# Reading a nanobody interface, one step at a time

The target is a DUF3828 domain-containing protein from Sandaracinus amylolyticus: MRRELIAIAVLGMVACDAPRGVDARFSTPEHTIETLLASYGLEDATQEDIRARMAAHERFELRDRASFEACFADLPPGPVGEGLAGWVLGAIAAGRDELRVEIFGDRATVAPREGVRIAMRREDGAWRIVLDESVPSDVRRALDVVAERHDRRAREQGLPTE

The starting binder is a nanobody (VHH) of 118 residues: QVQLVESGGGLVQAGGSLRLSCVVSGSSGNVLAIGWYRQAPGKQRELVAAIVLGRIPFYVDSVKGRFTISKDNAKKTVYLQMNSLKPEDTADYFCNLGWSFGSPLSVWGQGTQVTVSS

Folding the sequences together gives this model.
């Protein structure tokens, strides 16, 4: 009895710490989306302001790269990967007040508008966006072409490509 | 290859109308934004109108009620119908296609000149 009470008290003290394996930034599909928006400082921006800024091609500055990258299950390195993630971010941000989230087990879809679907999956207690299932193939092809054109211009100016 | 070709510019008297066309070759289906921009001599390029998320039209205040943006997916063409033209609408008009947030990965056309005489 004395050893079990001590062990129970020790386990109780450990159990009162933080929940294991749960990062609150990614614990629901909605939390991951808010973490994504916050990674660009957009947590308080309205849908209308974001749409106007997107249409004007204003620069959006990445504020937290680690959180941004952690939002994605399958982010490729380099400009194509950033372009794929940027497509998803733009779609979510421009439709942020109209997001429809549907959850089925460890899978979810997020729809910023009719006809646009962002796939998410839960892995190890964290919800992450799956780019391969979210970004349309024609967008991916266009990003490959534009990224290759960008790299060619850099080579012509004698700059490193990557 | 993704290319944008603008057409439909020209000389028109104030109060007149023009319809600009932007033909997209390559891929156009699922861009974040596609739209029209203009640049007057000595001025910075500015937004005129865009389609956001493939469906949502956006206009700057100076053209609301006079200009209409539309698209024909079968022809891969984006249009700018410009009515009640004013001399201050005189500019070089450019089509732009945006794929990603804050990225150098966007595509511009060559431009088409619109001149509105008084």
């Amino acid at each position: 009895m004395r050893r079990e009470l001590i062990a129970i008290a020790v386990l109780g003290m450990v159990a009162c710490d933080a929940p294991r394996g749960v990062d609150a930034r990614f614990s629901t599909p909605e939390h991951t989306i808010e973490t994504l928006l916050a990674s660009y400082g957009l947590e308080d921006a309205t849908q209308e302001d974001i749409r106007a800024r997107m249409a004007a091609h204003e620069r959006f500055e990445l504020r937290d790269r680690a959180s941004f990258e952690a939002c994605f299950a399958d982010l490729p390195p380099g400009p194509v990967g950033e372009g794929l993630a940027g497509w998803v971010l733009g779609a979510i941000a421009a439709g942020r007040d109209e997001l429809r989230v549907e959850i089925f087990g460890d899978r979810a879809t997020v729809a910023p508008r009719e006809g646009v679907r962002i796939a998410m999956r839960r892995e190890d207690g964290a919800w992450r966006i799956v780019l391969d299932e979210s970004v349309p193939s024609d967008v991916r092809r266009a990003l490959d072409v534009v990224a290759e054109r960008h790299d060619r211009r850099a080579r012509e100016q004698g700059l490193p490509t990557e | 290859q993704v290319q944008l070709v603008e057409s439909g510019g020209g000389l028109v008297q104030a109060g007149g109308s023009l319809r600009l066309s932007c033909v997209v070759s390559g891929s156009s289906g699922n861009v974040l934004a596609i739209g029209w921009y203009r640049q007057a001599p000595g001025k910075q390029r500015e937004l005129v109108a865009a389609i956001v998320l493939g469906r949502i039209p956006f206009y700057v205040d100076s053209v609301k009620g006079r200009f209409t943006i539309s698209k024909d997916n079968a022809k891969k063409t984006v249009y700018l119908q410009m009515n009640s033209l004013k001399p201050e609408d005189t500019a070089d008009y450019f089509c732009n296609l945006g794929w990603s947030f804050g990225s150098p990965l966007s595509v511009w056309g060559q431009g088409t000149q619109v001149t509105v005489s008084s």

The target site is mostly helical. It includes R51 to A56 and the following H57 to F60 loop, helical residues between P79 and A94, and another helical stretch from D138 to H150. Numbering runs sequentially along each chain and follows no antibody scheme.

All structures here, and the effect of every mutation, are computed rather than measured. Each step mutates the template, meaning the best design so far. The first template is the starting nanobody, which the prediction cannot place on the target with confidence.

## 1. L32→G + F58→I + L105→V

What happens when a hydrophobic side chain shrinks in each of the binder's three CDR loops?

Result: The variant comes out behind in the prediction. Neither design has a reliable placement, so contacts cannot explain the difference.

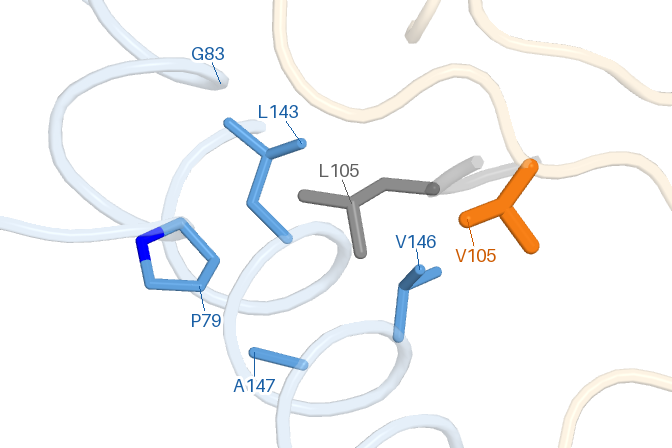
L105→V is shown near target P79, L143 and V146, with the old side chain gray, the new one orange and target residues blue. The close-ups each come from a single predicted structure, whose polar contacts are dashed; only those that persist from model to model count as bonds in the text.

## 2. S27→K + V31→M + L32→M

How does CDR1 fare with a lysine and two flexible methionines?

Result: These mutations are predicted to weaken binding. The nanobody's position stays uncertain, and no single change can be blamed.

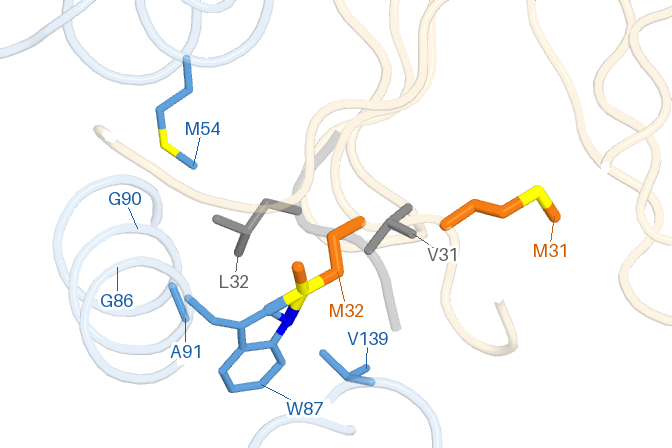
L32→M and V31→M are shown with target M54, W87, G90 and A91.

## 3. N30→R

What does a long, positively charged side chain do in place of this CDR1 asparagine?

Result: It is predicted to be deleterious. There is still no dependable interface from which to read a cause.

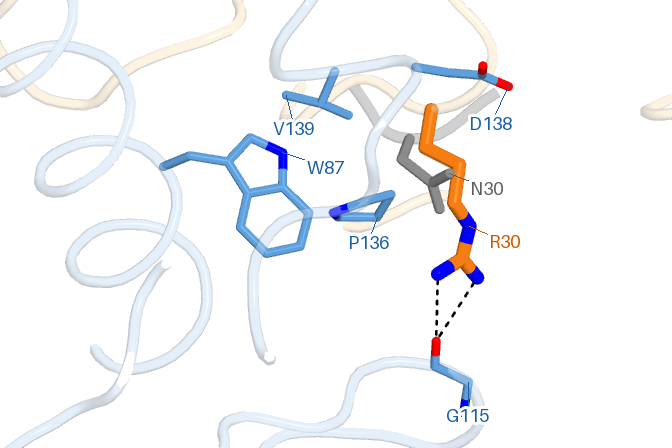
N30→R is shown with target W87, P136 and D138.

## 4. S27→N + L32→R + F58→W

Suppose CDR1 gains an amide and a charge, and CDR2 a larger ring?

Result: The combination falls behind in the prediction. With the docking unresolved, the reason is unknown.

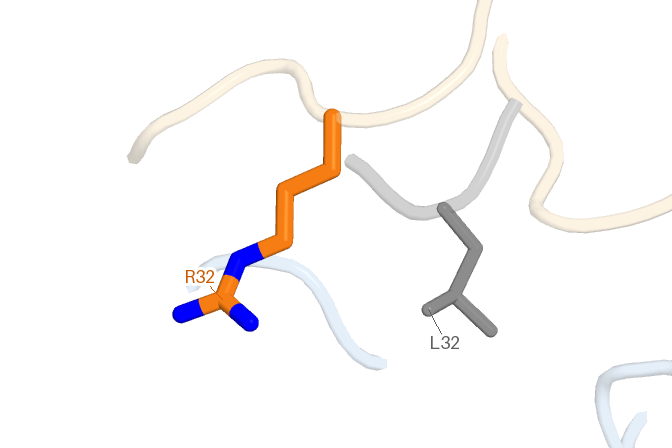
L32→R is shown with the old binder laid onto the new pose and no target residue close enough to draw.

## 5. N30→Y + L53→V + S106→H

What about new rings in CDR1 and CDR3, with a shorter side chain in CDR2?

Result: Binding is predicted to weaken, again without a trustworthy pose. The starting sequence remains the template.

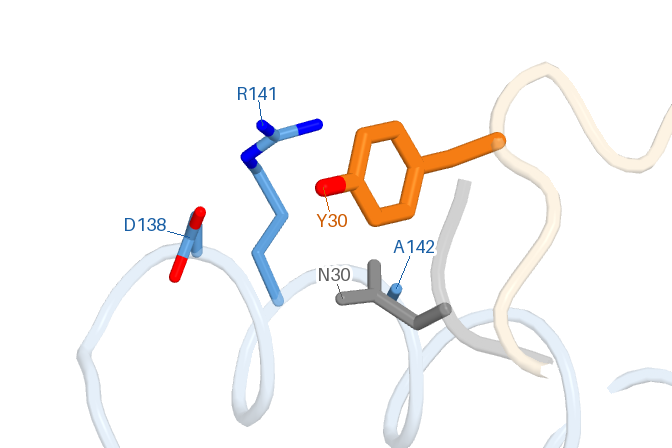
N30→Y is shown near target D138, R141 and A142, with the old binder laid onto the new pose.

## 6. G98→R

What follows when a CDR3 glycine becomes arginine?

Result: The variant comes out far ahead in the prediction and becomes the template. The nanobody now has a confident placement, in which its R98 hydrogen-bonds to the backbone of target E58. Glycine has no side chain to reach that loop, so a long hydrogen-bond donor plausibly helps anchor CDR3. Replacing glycine may also limit the flexibility of CDR3.

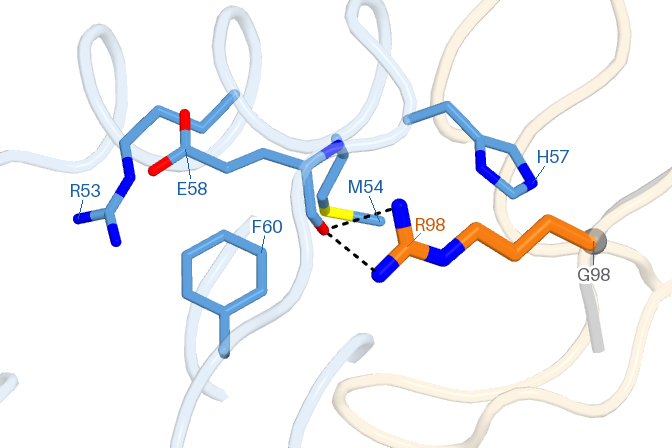
G98→R is shown with target M54, H57, E58 and F60.

## 7. W99→L

Next door in CDR3, what comes of trading tryptophan for leucine?

Result: The mutation is predicted to strengthen binding and is carried forward. Leucine lies against the same nonpolar target residues as tryptophan did: A142, L143 and V146. Elsewhere, binder S28 gains a hydrogen bond to target D138, while binder N30 and L53 meet target P136 and A91, respectively. The smaller side chain may let neighboring loops settle closer while still covering the patch.

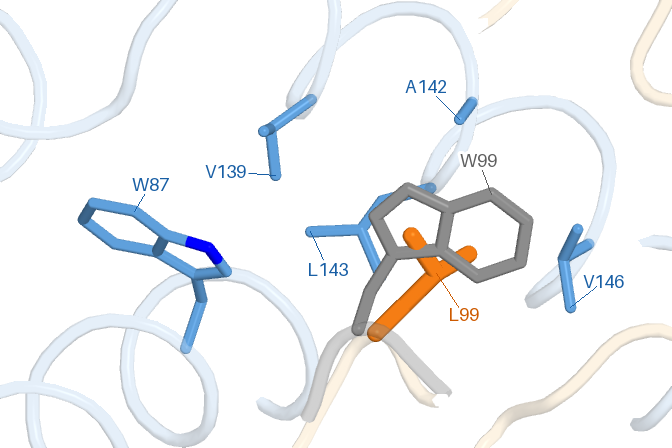
W99→L is shown with target A142, L143 and V146.

## 8. F101→V

Binder F101 in CDR3 nestles among target Y40, L42, M54, F60, G86, L89, G90 and A93. What if it becomes valine?

Result: The change is predicted to be neutral, and the template keeps phenylalanine. Valine gives up target Y40, L42 and A93 but holds the rest of the pocket, including a backbone-to-backbone hydrogen bond with G86. Other contacts shift in both directions. A compact hydrophobic residue apparently suffices here.

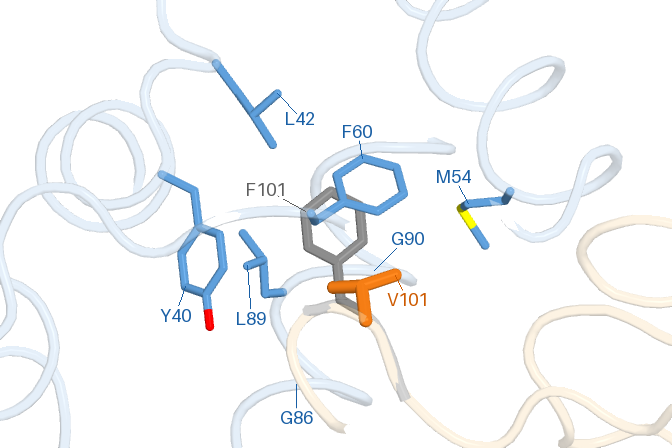
F101→V is shown with target Y40, M54, F60, G86 and L89.

## 9. F58→Y

Does adding a hydroxyl to this CDR2 ring matter?

Result: The two designs come out about level in the prediction, so the template stands. Tyrosine still rests on target A52 and A55 but loses R51, while binder R98 gains a hydrogen bond to the backbone of target M54. The hydroxyl finds no bonding partner, and the other changes may offset each other.

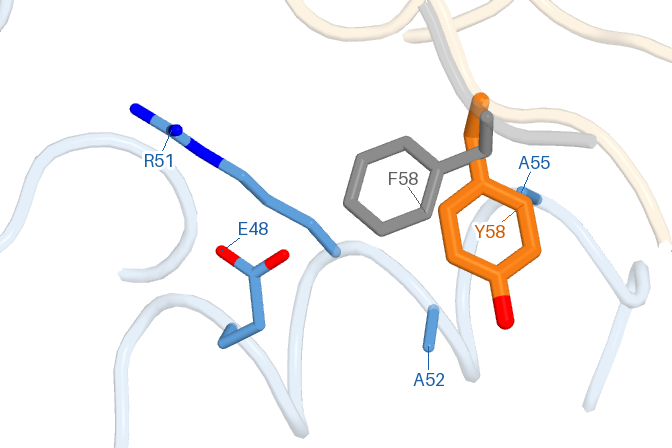
F58→Y is shown with target E48, R51, A52 and A55.

## 10. L53→A + F101→V + S103→F

What if CDR2 loses bulk while CDR3 gives up one ring and gains another?

Result: The set is predicted to be beneficial, and all three mutations enter the template. Binder S103 had hydrogen-bonded to target R59; phenylalanine instead lies against target P79 and H150, whose rings offer good surfaces for an aromatic group. Binder V101 fits among target Y40, F60, G86 and L89, making backbone hydrogen bonds with both F60 and G86.

Binder A53 only grazes target A94 and R113, giving up leucine's contact with A91 and the backbone hydrogen bond to R113. The new packing at 103 is a plausible source of the gain, but this step cannot apportion credit.

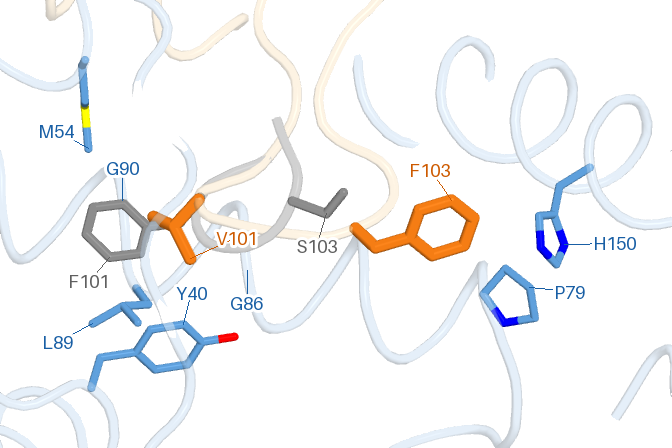
F101→V and S103→F are shown with target Y40, P79, G86, L89 and H150.

## 11. S100→H

Binder S100 in CDR3 sits against target G86. How does histidine do there?

Result: It is predicted to weaken binding greatly. Histidine keeps the G86 contact, reaches target G83 and hydrogen-bonds to the backbone of target E82. However, binder V101 loses both its packing and its backbone bond with target G86, and binder F103 leaves target P79. Glycine lets a partner approach a helix closely, and the bulky ring probably disturbs that fit.

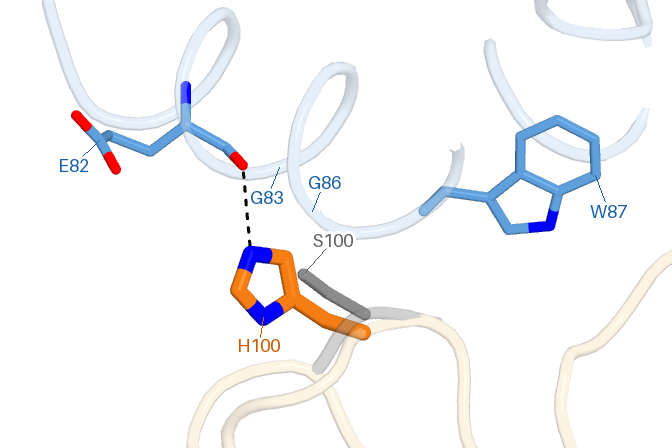
S100→H is shown with target E82, G83, G86 and W87.

## 12. V101→S + F103→L + L105→N

What happens when two hydrophobic CDR3 residues turn polar and the ring between them becomes leucine?

Result: The variant lands far behind in the prediction and can no longer be placed reliably. In the template, these residues cover the target's Y40 and F60 pocket, its P79 and H150 patch, and its H57. Losing so much nonpolar surface is a likely cause, though the individual effects cannot be separated.

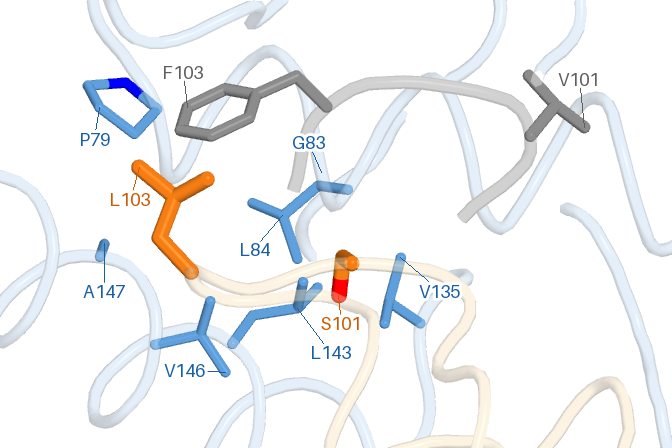
V101→S and F103→L are shown near target P79, G83, L143 and V146, with the variant laid onto the earlier design's pose.

## 13. L105→A

What is the effect of shortening only this CDR3 leucine?

Result: The mutation is predicted to be strongly deleterious. Leucine leaned on target H57, whereas alanine merely brushes target L143 and V146. Despite some new packing elsewhere, hydrogen bonds vanish between binder N30 and target D138, and between binder R98 and the target M54 backbone. Leucine's bulk may help hold the loop in position.

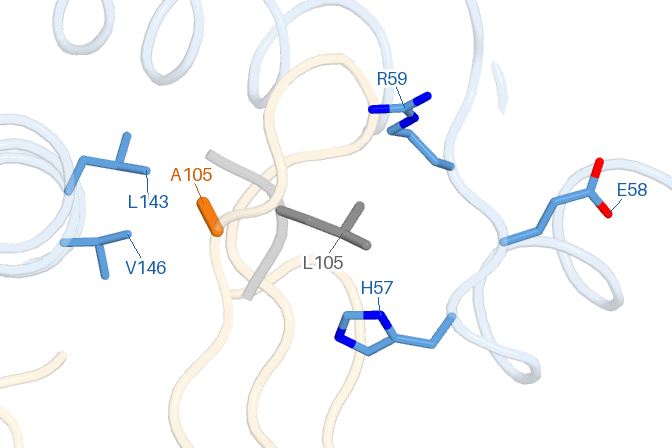
L105→A is shown with target H57, L143 and V146.

## 14. R98→Q

What changes if this CDR3 arginine gives way to uncharged glutamine?

Result: Predicted binding is essentially unchanged, and the template retains arginine. Glutamine keeps the hydrogen bond to the target M54 backbone, but loses the one to E58 and the packing against M54 and F60. Among other shifts, binder Y37 gains a hydrogen bond to target H57. Positive charge therefore seems dispensable, provided the side chain can reach the target backbone.

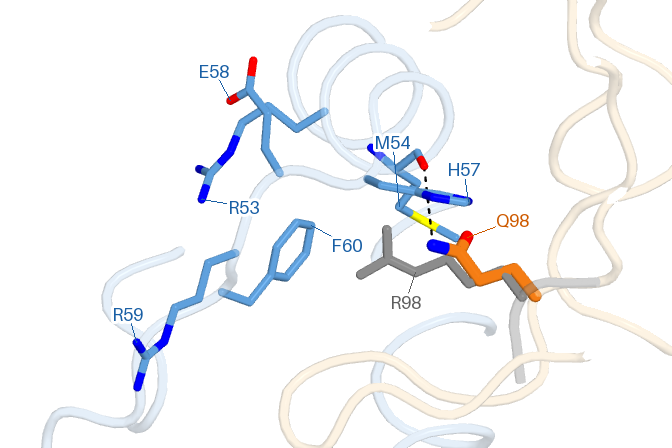
R98→Q is shown with target M54, H57, E58 and F60.

## 15. L32→F

Binder L32 in CDR1 touches target W87, G90 and A91. How does phenylalanine compare?

Result: It comes out far behind in the prediction. The ring keeps target G90 and reaches M54, but loses W87 and A91. Binder N30 also parts from target D138, and binder L47 from target A56. The ring may be too large to sit where leucine does, shifting its neighbors.

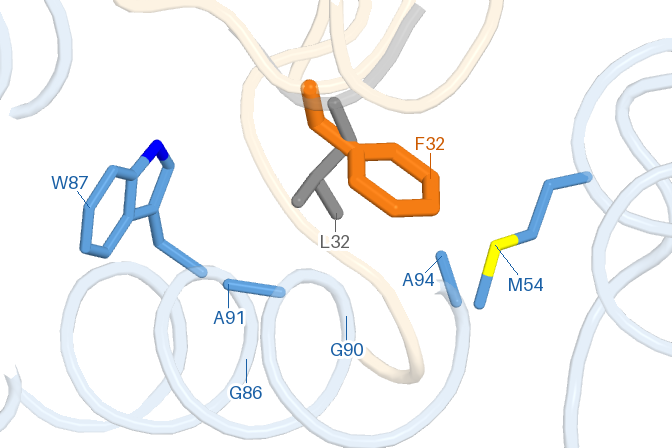
L32→F is shown with target M54, W87, G90 and A91.

## 16. F103→V

What does valine do in place of the CDR3 ring at 103?

Result: Weaker binding is predicted. Valine retains target H150 but not P79, suggesting that it is too short to span both. Binder N30 and N96 also lose their hydrogen bonds to target D138 and H57, respectively.

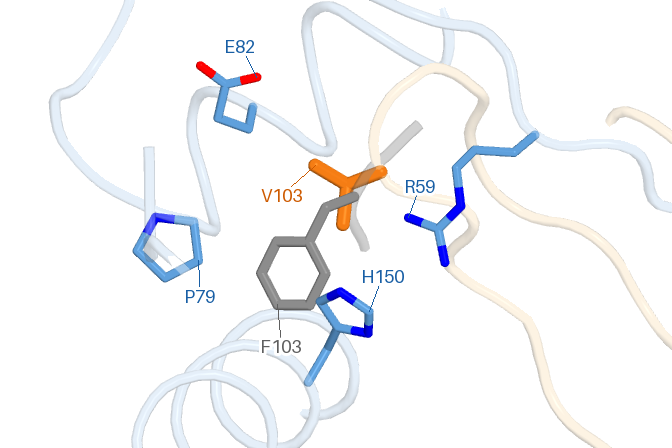
F103→V is shown with target R59, P79, E82 and H150.

## 17. L32→I

Does it matter where this CDR1 side chain branches, if its size stays the same?

Result: Isoleucine is predicted to be deleterious. It keeps target W87 and G90 but exchanges A91 for M54, and binder N30 again separates from target D138. Branching next to the backbone may fit this surface less well, which points to shape as well as hydrophobicity.

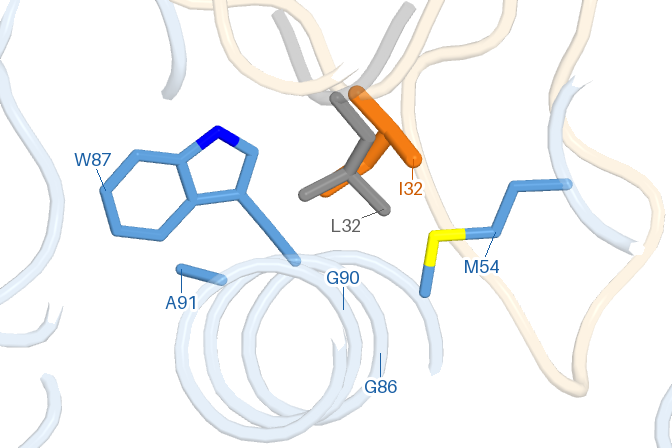
L32→I is shown with target M54, W87, G90 and A91.

## 18. L32→P + V52→I + L99→Y

What comes of proline in CDR1, isoleucine in CDR2 and tyrosine in CDR3?

Result: Together they come out behind in the prediction, leaving the template unchanged. Proline holds target W87 and G90 but loses A91. Isoleucine touches target R51, M54 and A55, just as valine did, and tyrosine adds target V146 to A142 and L143. Binder N30 loses target P136 and D138. The CDR1 losses resemble those in steps 15 and 17, although any of the three mutations could contribute.

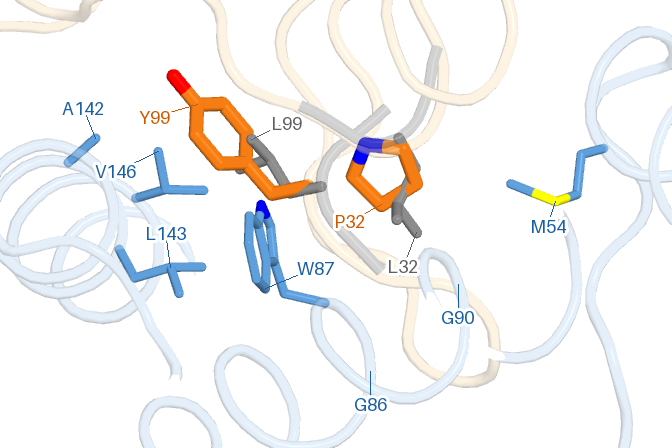
L99→Y and L32→P are shown with target W87, G90, A142, L143 and V146.

## What this target wants from a binder

The best design in the prediction is the template from step 10, carrying L53→A + G98→R + W99→L + F101→V + S103→F. It comes out far ahead of the start and has a confidently modelled interface, though whether it really binds is unknown.

Its sequence is: QVQLVESGGGLVQAGGSLRLSCVVSGSSGNVLAIGWYRQAPGKQRELVAAIVAGRIPFYVDSVKGRFTISKDNAKKTVYLQMNSLKPEDTADYFCNLRLSVGFPLSVWGQGTQVTVSS

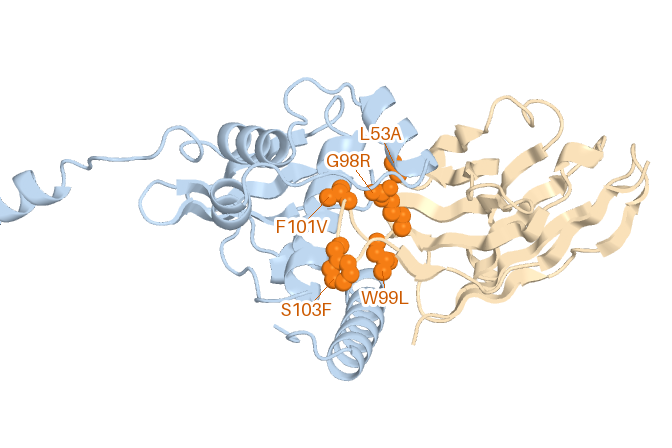
The whole final complex is shown with the target pale blue, the binder pale orange and the side chains that differ from the start as orange spheres.

The predictions favor an interface led by the binder's CDR3. Position 98 suits a long hydrogen-bond donor, arginine or glutamine, that reaches the target backbone around M54. Leucine is preferred to tryptophan at 99, against target A142 and L143. A small residue at 100 appears to let binder 101, either valine or phenylalanine, pair its backbone with target G86 and occupy the nonpolar pocket. Phenylalanine at 103 spans target P79 and H150, and leucine at 105 covers target H57.

Outside CDR3, the predictions favor leucine at binder 32, against target W87, G90 and A91. The nearby hydrogen bond from binder N30 to target D138 disappears in several poorer variants, although its own contribution is not isolated. Binder L47, A50, V52 and F58 gather around target A55, with tyrosine tolerated at 58. Binder Y37, N96, S106 and W108 surround target H57.

The predictions argue against glycine at binder 98, histidine's bulk at 100, phenylalanine or isoleucine at 32, short side chains at 103 or 105, and stripping nonpolar surface from 101, 103 and 105 together. Several unfavorable mutations make new contacts, so each is best judged by what it does to its neighbors as well.